# Supplementary Note: Sequence Edits to a Nanobody Against Archaeal uL29

The target is the archaeal large ribosomal subunit protein uL29.

Target sequence: MAILRSDEIQGMDDSEMDERLTQLRKELMKINGVLASGGIPEDVGKAREIKRTIARIKTIKTQKTRGMGSKAQIKGKGEVSKKR

Starting nanobody, numbered sequentially along the chain: QVQLQESGGGLVQPGGSLRLSCAASGDISSLWYMGWYRQSPGKQRELVATIFDSGTAYHVYSVKGRFTISRENAKNAWYLQMNSLKPEDTGVYYCHARRIGRADSWGQGTQVTVSS

A model of the two together, with the target as the first chain:
């Protein structure tokens, strides 16, 4: 179970995905501050779910940037990517 | 189990305002991600807005600037203030909540109709 499903992310344009990433990063910073002050296992679970969601958005964003107007979802990576 | 109950829906003229409320009860201690979805006739349910227990919020572009999600921690409730309503906002609005590692919880829905 993820905070956002892949089909929800696929429906976003680049500006929506960037705004969502900004909000998730803000939330992760808050949770990391709690963890640094002696958080509980539940806080670790929150951080994990947010990190997974961020990674999912970045992956889908990279797929769209590669001009996925073709079916070249067969990845090779190599492509950009991780920079964003 | 978490039970969610929406209220505040109704009929309103274009340009009008409504405030939806969602109250959570039951096993609420791990609620951390809450929101509102809506479903118009003949369409799939779509996201409207979300809020984390910390107060960090997100609104979809079509409602940004008109709708505001908020949370009242002491009451285990969250709200959707809907201003400048348009006929396109008509639909059944569902509150939504997630506990860590658990399935989503949904309310029964409240009808919002924007019509002259």
């Amino acid at each position: 179970m993820a905070i956002l499903r892949s089909d929800e992310i696929q429906g976003m344009d680049d500006s929506e995905m960037d705004e969502r990433l900004t909000q998730l990063r803000k939330e992760l910073m808050k949770i990391n501050g709690v963890l640094a002050s002696g958080g509980i296992p539940e806080d670790v679970g929150k951080a994990r779910e947010i990190k997974r969601t961020i990674a999912r958005i970045k992956t889908i964003k990279t797929q769209k940037t590669r001009g996925m107007g073709s079916k070249a979802q067969i990845k090779g990576k190599g492509e950009v990517s991780k920079k964003r | 189990q978490v039970q969610l109950q929406e209220s505040g829906g109704g009929l309103v003229q274009p340009g009008g305002s409504l405030r939806l409320s969602c109250a959570a009860s039951g096993d609420i201690s791990s609620l951390w991600y809450m929101g509102w979805y809506r479903q118009s006739p003949g369409k799939q349910r779509e996201l409207v807005a979300t809020i984390f227990d910390s107060g960090t919020a997100y609104h979809v572009y079509s409602v940004k600037g008109r709708f505001t999600i908020s949370r009242e921690n002491a009451k285990n409730a969250w709200y959707l203030q809907m201003n400048s309503l348009k006929p396109e906002d008509t639909g059944v609005y569902y509150c939504h909540a997630r506990r860590i590692g658990r399935a989503d919880s949904w309310g029964q829905g409240t009808q919002v109709t924007v019509s002259s």

Every structure and binding outcome below is a computed prediction, with no measured affinity behind it.

## 1. I51S/Y58L/R98L

Introducing I51S/Y58L/R98L is predicted to lower binding to the target by a wide margin, so the starting design stays the best. I51 and Y58 sit in CDR2, R98 in CDR3. Before the edits, I51 has no steady contact, Y58 packs against target E19, R20 and Q23, and R98 packs on target I3 and hydrogen-bonds to the backbone of A2 and I3. The model cannot place the variant reliably, so its new contacts are unknown. Losing the aromatic ring at 58 may contribute, but the three edits are not separated here.

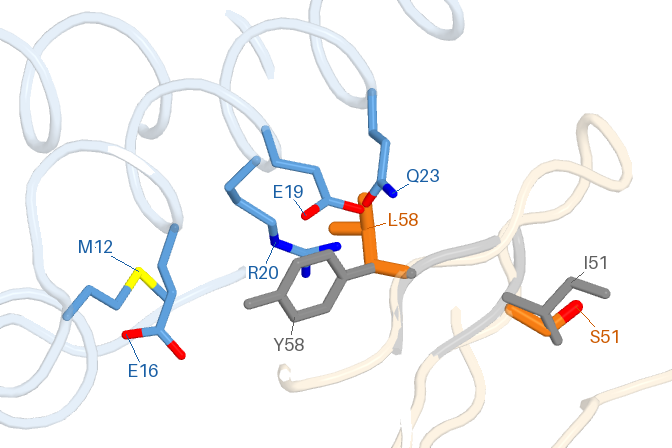
Close-up of I51S/Y58L/R98L around position 58, with the variant laid onto the earlier design's pose; the old side chain is gray, the new one orange, and target residues M12, E16, E19, R20 and Q23 are blue. These views use one predicted model apiece and draw its polar contacts as dashes; a bond that most other predictions lack is treated as absent in the text.

## 2. Y33R

The predicted affinity conferred by Y33R trails that of the best design so far by a wide margin, and the edit is dropped. Y33, in CDR1, packs against target I3 and hydrogen-bonds to target R20. With arginine there, no binding pose can be trusted. A likely reason is charge: R33 would bring a second positive group near R20 and offer a charged side chain to the hydrophobic I3.

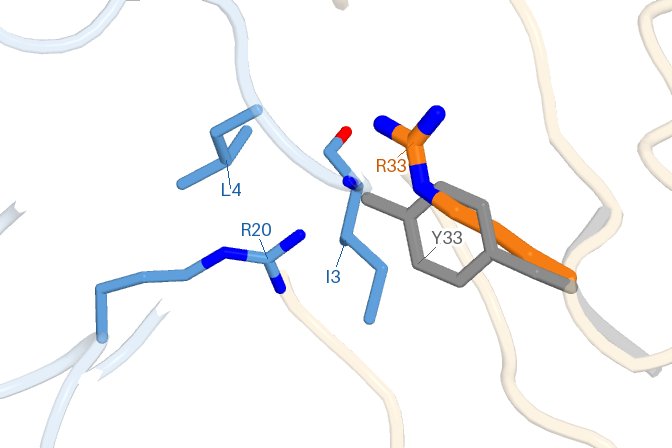
Close-up of Y33R, with the variant laid onto the earlier design's pose and target residues I3, L4 and R20 drawn.

## 3. R98L/I100Y/A103G

The R98L/I100Y/A103G variant is predicted to show stronger binding than the best design so far, and all three edits are carried forward. They lie in CDR3. R98 gives up its hydrogen bonds to the backbone of target A2 and I3, while L98 packs on M1 and I3. Y100 covers the same target residues as I100 did: E42, G45 and K46. Position 103 has no steady contact before or after. Leucine probably suits the hydrophobic M1 and I3 better than a charged side chain, but the gain belongs to the set and cannot be divided.

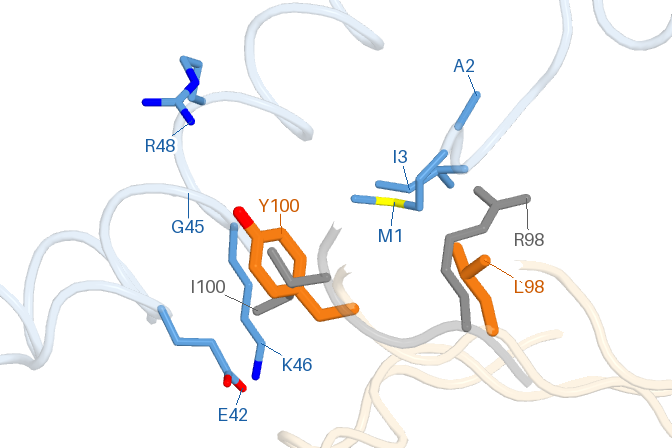
Close-up of R98L/I100Y, with target residues M1, A2, I3, E42, G45, K46 and R48 drawn.

## 4. F52M

With the best design so far as the baseline, F52M is predicted to lower affinity for the target, and F52 is kept. This CDR2 phenylalanine packs against target I3, Q23, L24 and E27; M52 touches only E27 and I50. Elsewhere, Y100 loses its packing on K46, Y37 gains a hydrogen bond to E8, and the hydrogen bond from T50 moves from Q23 to R20. The likely cost is the broad aromatic surface, which the flexible methionine does not replace.

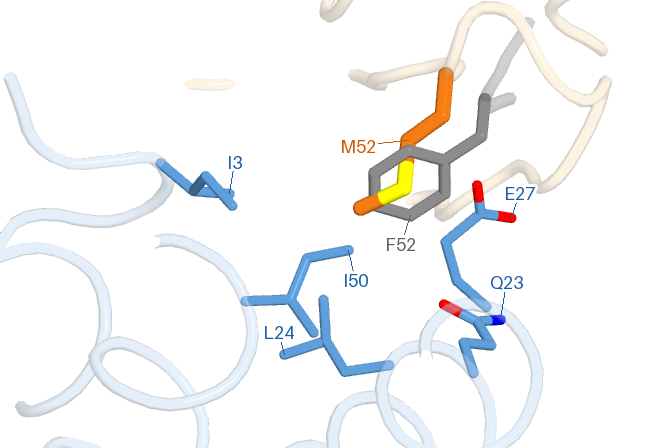
Close-up of F52M, with target residues I3, Q23, L24, E27 and I50 drawn.

## 5. T50Y

If the binder is edited by T50Y, it is expected to bind the target less strongly, so T50 stays. In CDR2, T50 hydrogen-bonds to target Q23. Y50 loses that bond and makes only slight contact with R20, while the neighboring F52 no longer packs on Q23. The larger side chain probably fits poorly where a small polar one served.

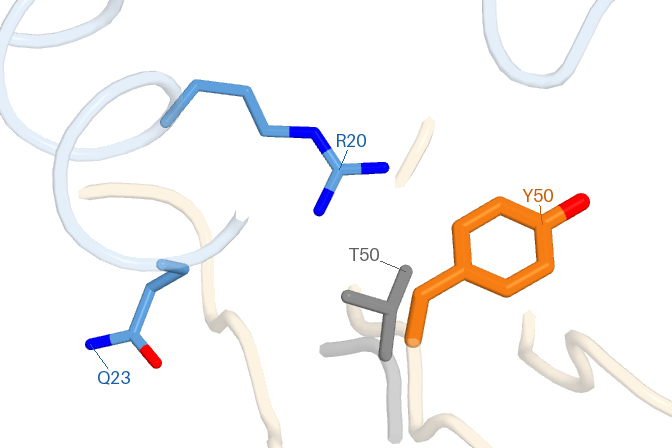
Close-up of T50Y, with target residues R20 and Q23 drawn.

## 6. Y33I

Introducing Y33I is predicted to raise binding to the target, and the edit is carried forward. Position 33 in CDR1 keeps its packing on target I3 but loses the tyrosine's hydrogen bond to R20. F52 also lets go of I3. On contacts alone this looks like a loss, so they do not fully explain the result. One plausible inference is that a purely hydrophobic side chain suits I3 well enough to make the polar group dispensable.

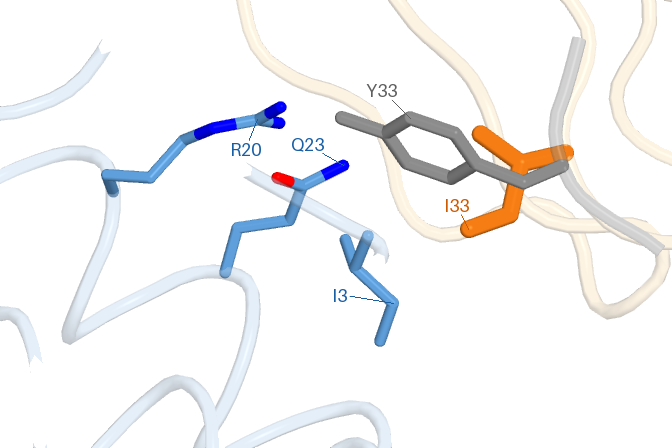
Close-up of Y33I, with target residues I3, R20 and Q23 drawn.

## 7. G55Q

The predicted affinity conferred by G55Q roughly equals that of the best design so far, and G55 is retained. This CDR2 position lies at the margin of the interface, where glycine makes only slight contact with target K30. Glutamine does no more, despite its longer polar side chain. With the contact unchanged, a neutral result is unsurprising.

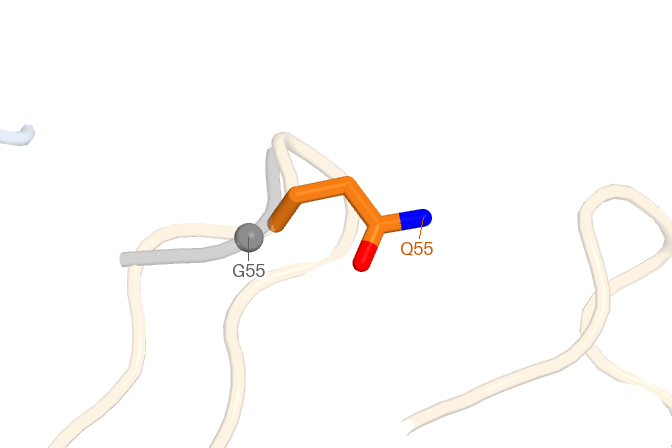
Close-up of G55Q, where no target residue is close enough to be drawn.

## 8. S54A

The S54A variant is predicted to show weaker binding than the best design so far, and S54 is kept. In CDR2, the side chain of S54 hydrogen-bonds to target E27, and its backbone does the same to K30. Alanine keeps the backbone bond but has no hydroxyl, so the bond to E27 disappears. That lost polar contact with a charged residue is the likely cause.

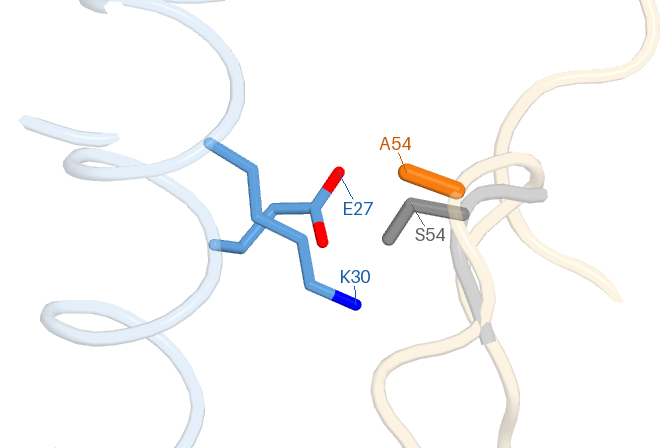
Close-up of S54A, with target residues E27 and K30 drawn.

## 9. G55S/A57V/Y58H

With the best design so far as the baseline, G55S/A57V/Y58H is predicted to keep affinity for the target about level, and none of the three CDR2 edits is carried forward. S55 gains a hydrogen bond to target K30, V57 loses a slight contact with Q23, and H58 keeps Q23 but gives up the packing of Y58 on E19 and R20. Elsewhere, Y37 hydrogen-bonds to E8, L47 packs on R20 and L98 packs on I3. Gains and losses may offset one another, which leaves the effect of each edit unresolved.

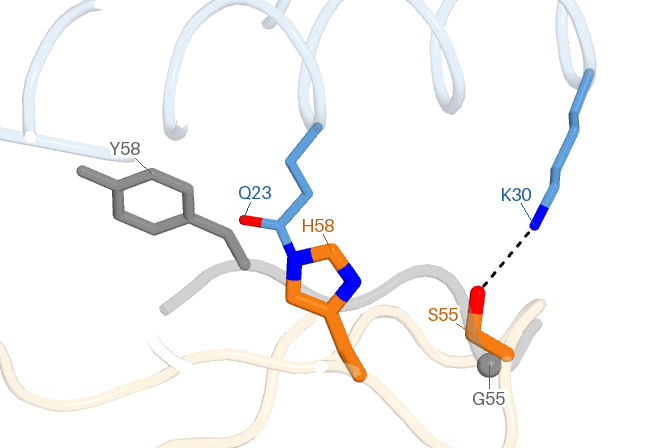
Close-up of G55S/Y58H, with the old binder laid onto the new pose and target residues Q23 and K30 drawn.

## 10. W32D

If the binder is edited by W32D, it is expected to bind the target far less strongly, so W32 stays. This CDR1 tryptophan packs against target I3, K46 and I50. The model finds no dependable pose for D32. Aspartate is small and charged, so it probably cannot replace a large aromatic surface resting on two isoleucines, even with a lysine nearby.

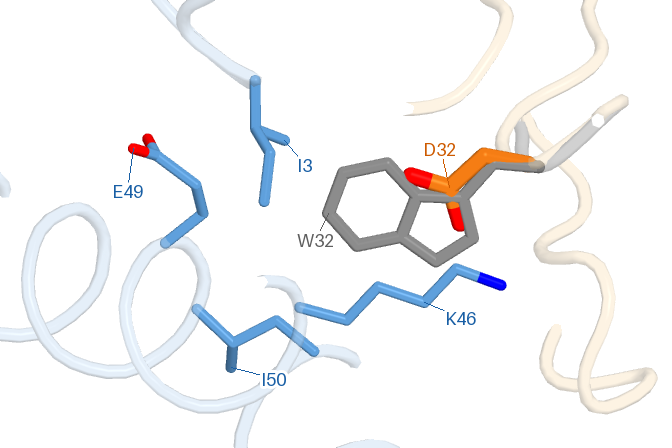
Close-up of W32D, with the variant laid onto the earlier design's pose and target residues I3, K46, E49 and I50 drawn.

## 11. L98F

Introducing L98F is predicted to leave binding to the target about intact, and L98 is retained. In the current pose this CDR3 leucine only grazes target A2 and I3, while F98 packs on M1, A2 and I3. The added aromatic contact brings no predicted benefit, and the contacts do not say why.

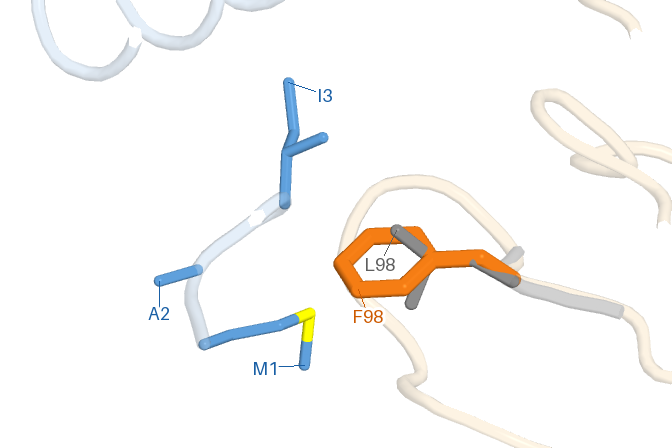
Close-up of L98F, with target residues M1, A2 and I3 drawn.

## 12. I33V

The predicted affinity conferred by I33V roughly equals that of the best design so far, and I33 is retained. In CDR1, I33 packs on target I3; the slightly smaller V33 has no steady contact. F52 and L98 both pick up I3 instead, although T50 loses its hydrogen bond to Q23. These neighbors probably compensate for the lost contact.

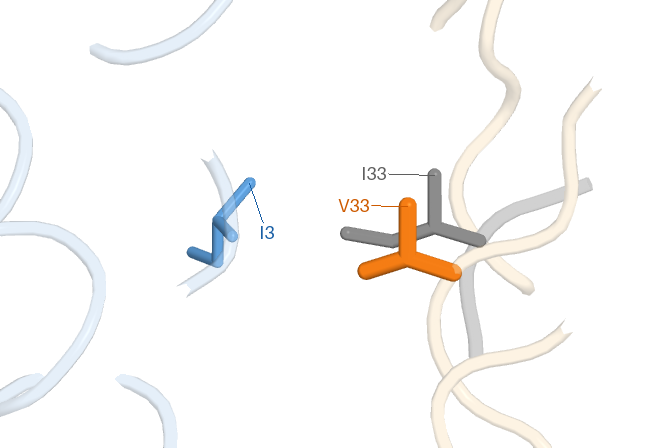
Close-up of I33V, with target residue I3 drawn.

## 13. S54N/T56I/Y100S

The S54N/T56I/Y100S variant is predicted to show far weaker binding than the best design so far, and all three edits are dropped. In CDR2, S54 hydrogen-bonds to target E27 and, through its backbone, to K30; T56 packs on Q23 and K26 and hydrogen-bonds to E27 and K30. In CDR3, Y100 packs on M1, E42, G45 and K46. No pose of the variant is reliable. T56I removes a hydroxyl and Y100S removes an aromatic ring, both plausible costs, but the blame cannot be apportioned.

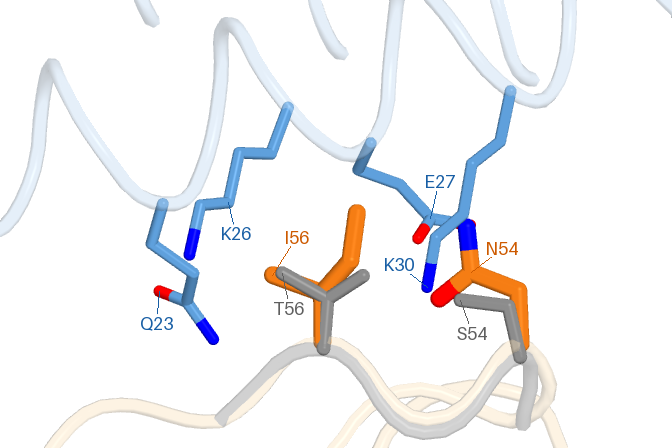
Close-up of S54N/T56I, with the variant laid onto the earlier design's pose and target residues Q23, K26, E27 and K30 drawn.

## 14. I51S

With the best design so far as the baseline, I51S is predicted to raise affinity for the target, and the edit is carried forward. I51, in CDR2, has no steady contact, and S51 only brushes target Q23. Elsewhere, S30 gains a hydrogen bond to E42 and F52 now packs on I50, while T50 loses its hydrogen bond to Q23. The benefit may therefore be indirect, through these neighbors, though the contacts do not prove it.

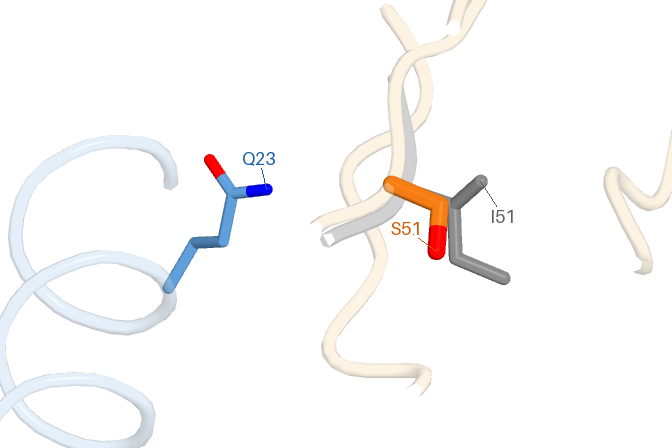
Close-up of I51S, with target residue Q23 drawn.

## 15. S54N

If the binder is edited by S54N, it is expected to bind the target far less strongly, so S54 stays. The CDR2 serine hydrogen-bonds to target E27. Asparagine is also polar, yet the model offers no credible pose for it. Its greater size is a possible reason, suggesting that this position needs a side chain both small and polar.

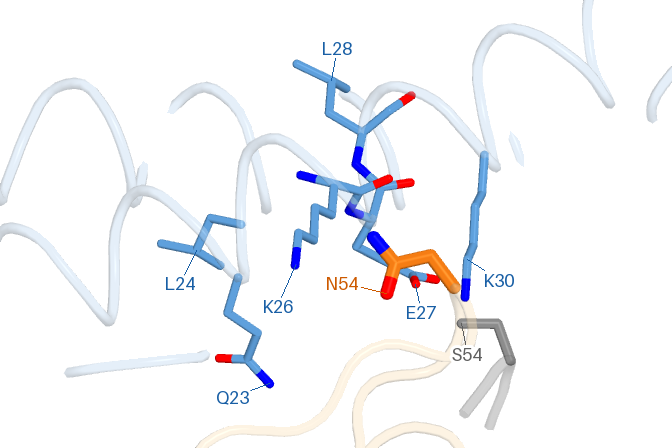
Close-up of S54N, with the variant laid onto the earlier design's pose and target residues Q23, L24, K26, E27, L28 and K30 drawn.

## 16. Y58R

Introducing Y58R is predicted to lower binding to the target by a wide margin, and Y58 is kept. This CDR2 tyrosine packs against target E19, R20 and Q23. The arginine variant has no pose worth relying on. Although E19 could attract a positive charge, R20 would repel it, and the aromatic ring is gone; either could account for the loss.

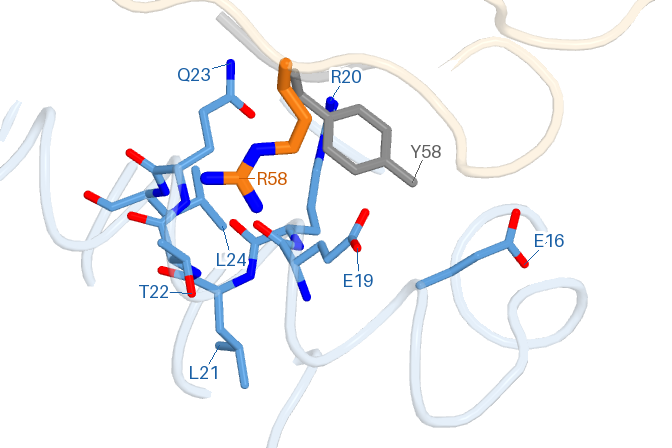
Close-up of Y58R, with the variant laid onto the earlier design's pose and target residues E16, E19, R20, L21, T22, Q23 and L24 drawn.

## 17. Y58F/L98Y/Y100F

The predicted affinity conferred by Y58F/L98Y/Y100F trails that of the best design so far, and none of the edits is carried forward. In CDR2, F58 keeps the packing of Y58 on target E19, R20 and Q23. In CDR3, Y98 extends from M1 to A2 and I3 and adds a hydrogen bond to E49, while F100 trades M1 for E49 and keeps E42, G45 and K46. Elsewhere, T50 hydrogen-bonds to R20 and W32 loses M1. Most of these changes look favorable, so the contacts do not explain the decline.

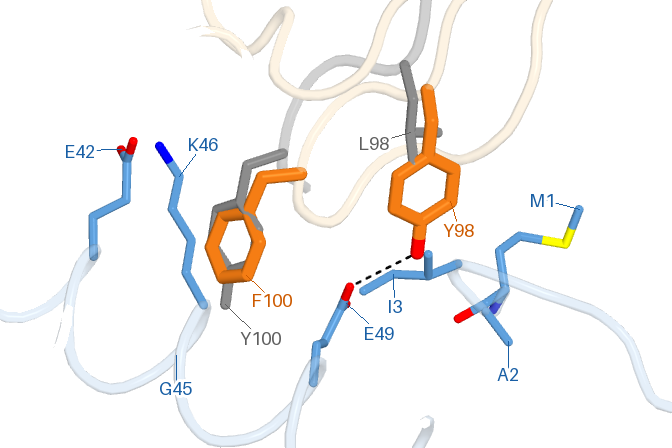
Close-up of L98Y/Y100F, with target residues M1, A2, I3, E42, G45, K46 and E49 drawn.

## 18. T56S/Y58E/Y100T

The T56S/Y58E/Y100T variant is predicted to show far weaker binding than the best design so far, and all three edits are dropped. In CDR2, T56 packs on target Q23 and E27 and hydrogen-bonds to E27 and K30, with a backbone bond to Q23; Y58 packs on E19, R20 and Q23. In CDR3, Y100 packs on M1, E42, G45 and K46. The variant has no trustworthy pose. E58 would put a negative charge beside E19, and two aromatic rings are lost, but the edits are not tested apart.

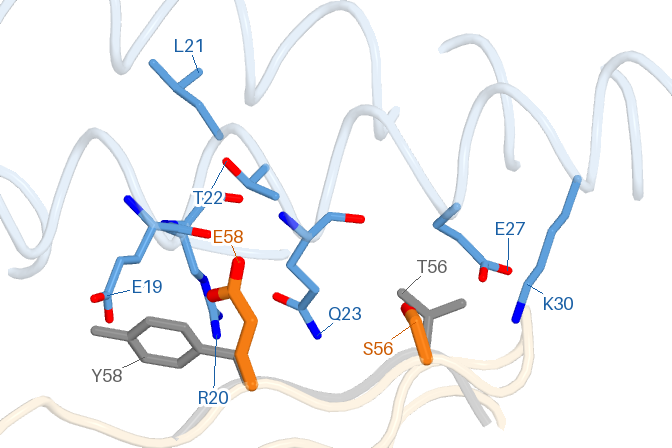
Close-up of T56S/Y58E, with the variant laid onto the earlier design's pose and target residues E19, R20, L21, T22, Q23, E27 and K30 drawn.

## Final design

The best design overall is the one reached with I51S. It carries Y33I, I51S, R98L, I100Y and A103G, and is predicted to bind far more strongly than the start, with moderate confidence in its interface.

Final nanobody sequence: QVQLQESGGGLVQPGGSLRLSCAASGDISSLWIMGWYRQSPGKQRELVATSFDSGTAYHVYSVKGRFTISRENAKNAWYLQMNSLKPEDTGVYYCHALRYGRGDSWGQGTQVTVSS

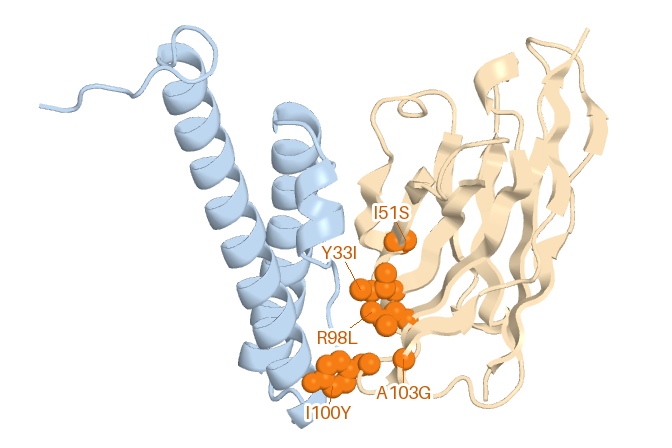
The whole final complex, with the target pale blue, the binder pale orange, and the side chains that differ from the start shown as orange spheres.

## What this target wants from a binder

The predictions favor aromatic and hydrophobic side chains against the target's M1, I3, L24 and I50. W32 and F52 do much of this work: aspartate at 32 and methionine at 52 are both predicted to cost affinity. Position 33 favors a modest hydrophobic residue, with isoleucine and valine about equal and arginine strongly disfavored. At position 98, leucine and phenylalanine are predicted to serve about equally well; arginine was replaced only alongside other edits, so its cost is uncertain.

Along the target's E19, R20, Q23, E27 and K30, the predictions favor small polar residues and a well-placed ring. S54 should stay serine, since both alanine and asparagine are predicted to weaken binding. T50 is better left small than made tyrosine. Position 58 favors an aromatic residue: arginine alone is strongly disfavored, leucine and glutamate appear only in failing combinations, and histidine holds level in company. T56 and Y100 look worth keeping, but their replacements were always tested alongside other edits.

Position 55 tolerates change without a clear reward. Position 51 favors serine over isoleucine in the later design, a reminder that residues with little direct contact can still matter. The salt bridges from binder D53 to target K46 and from binder K64 to target E19 are never tested, so their value remains open.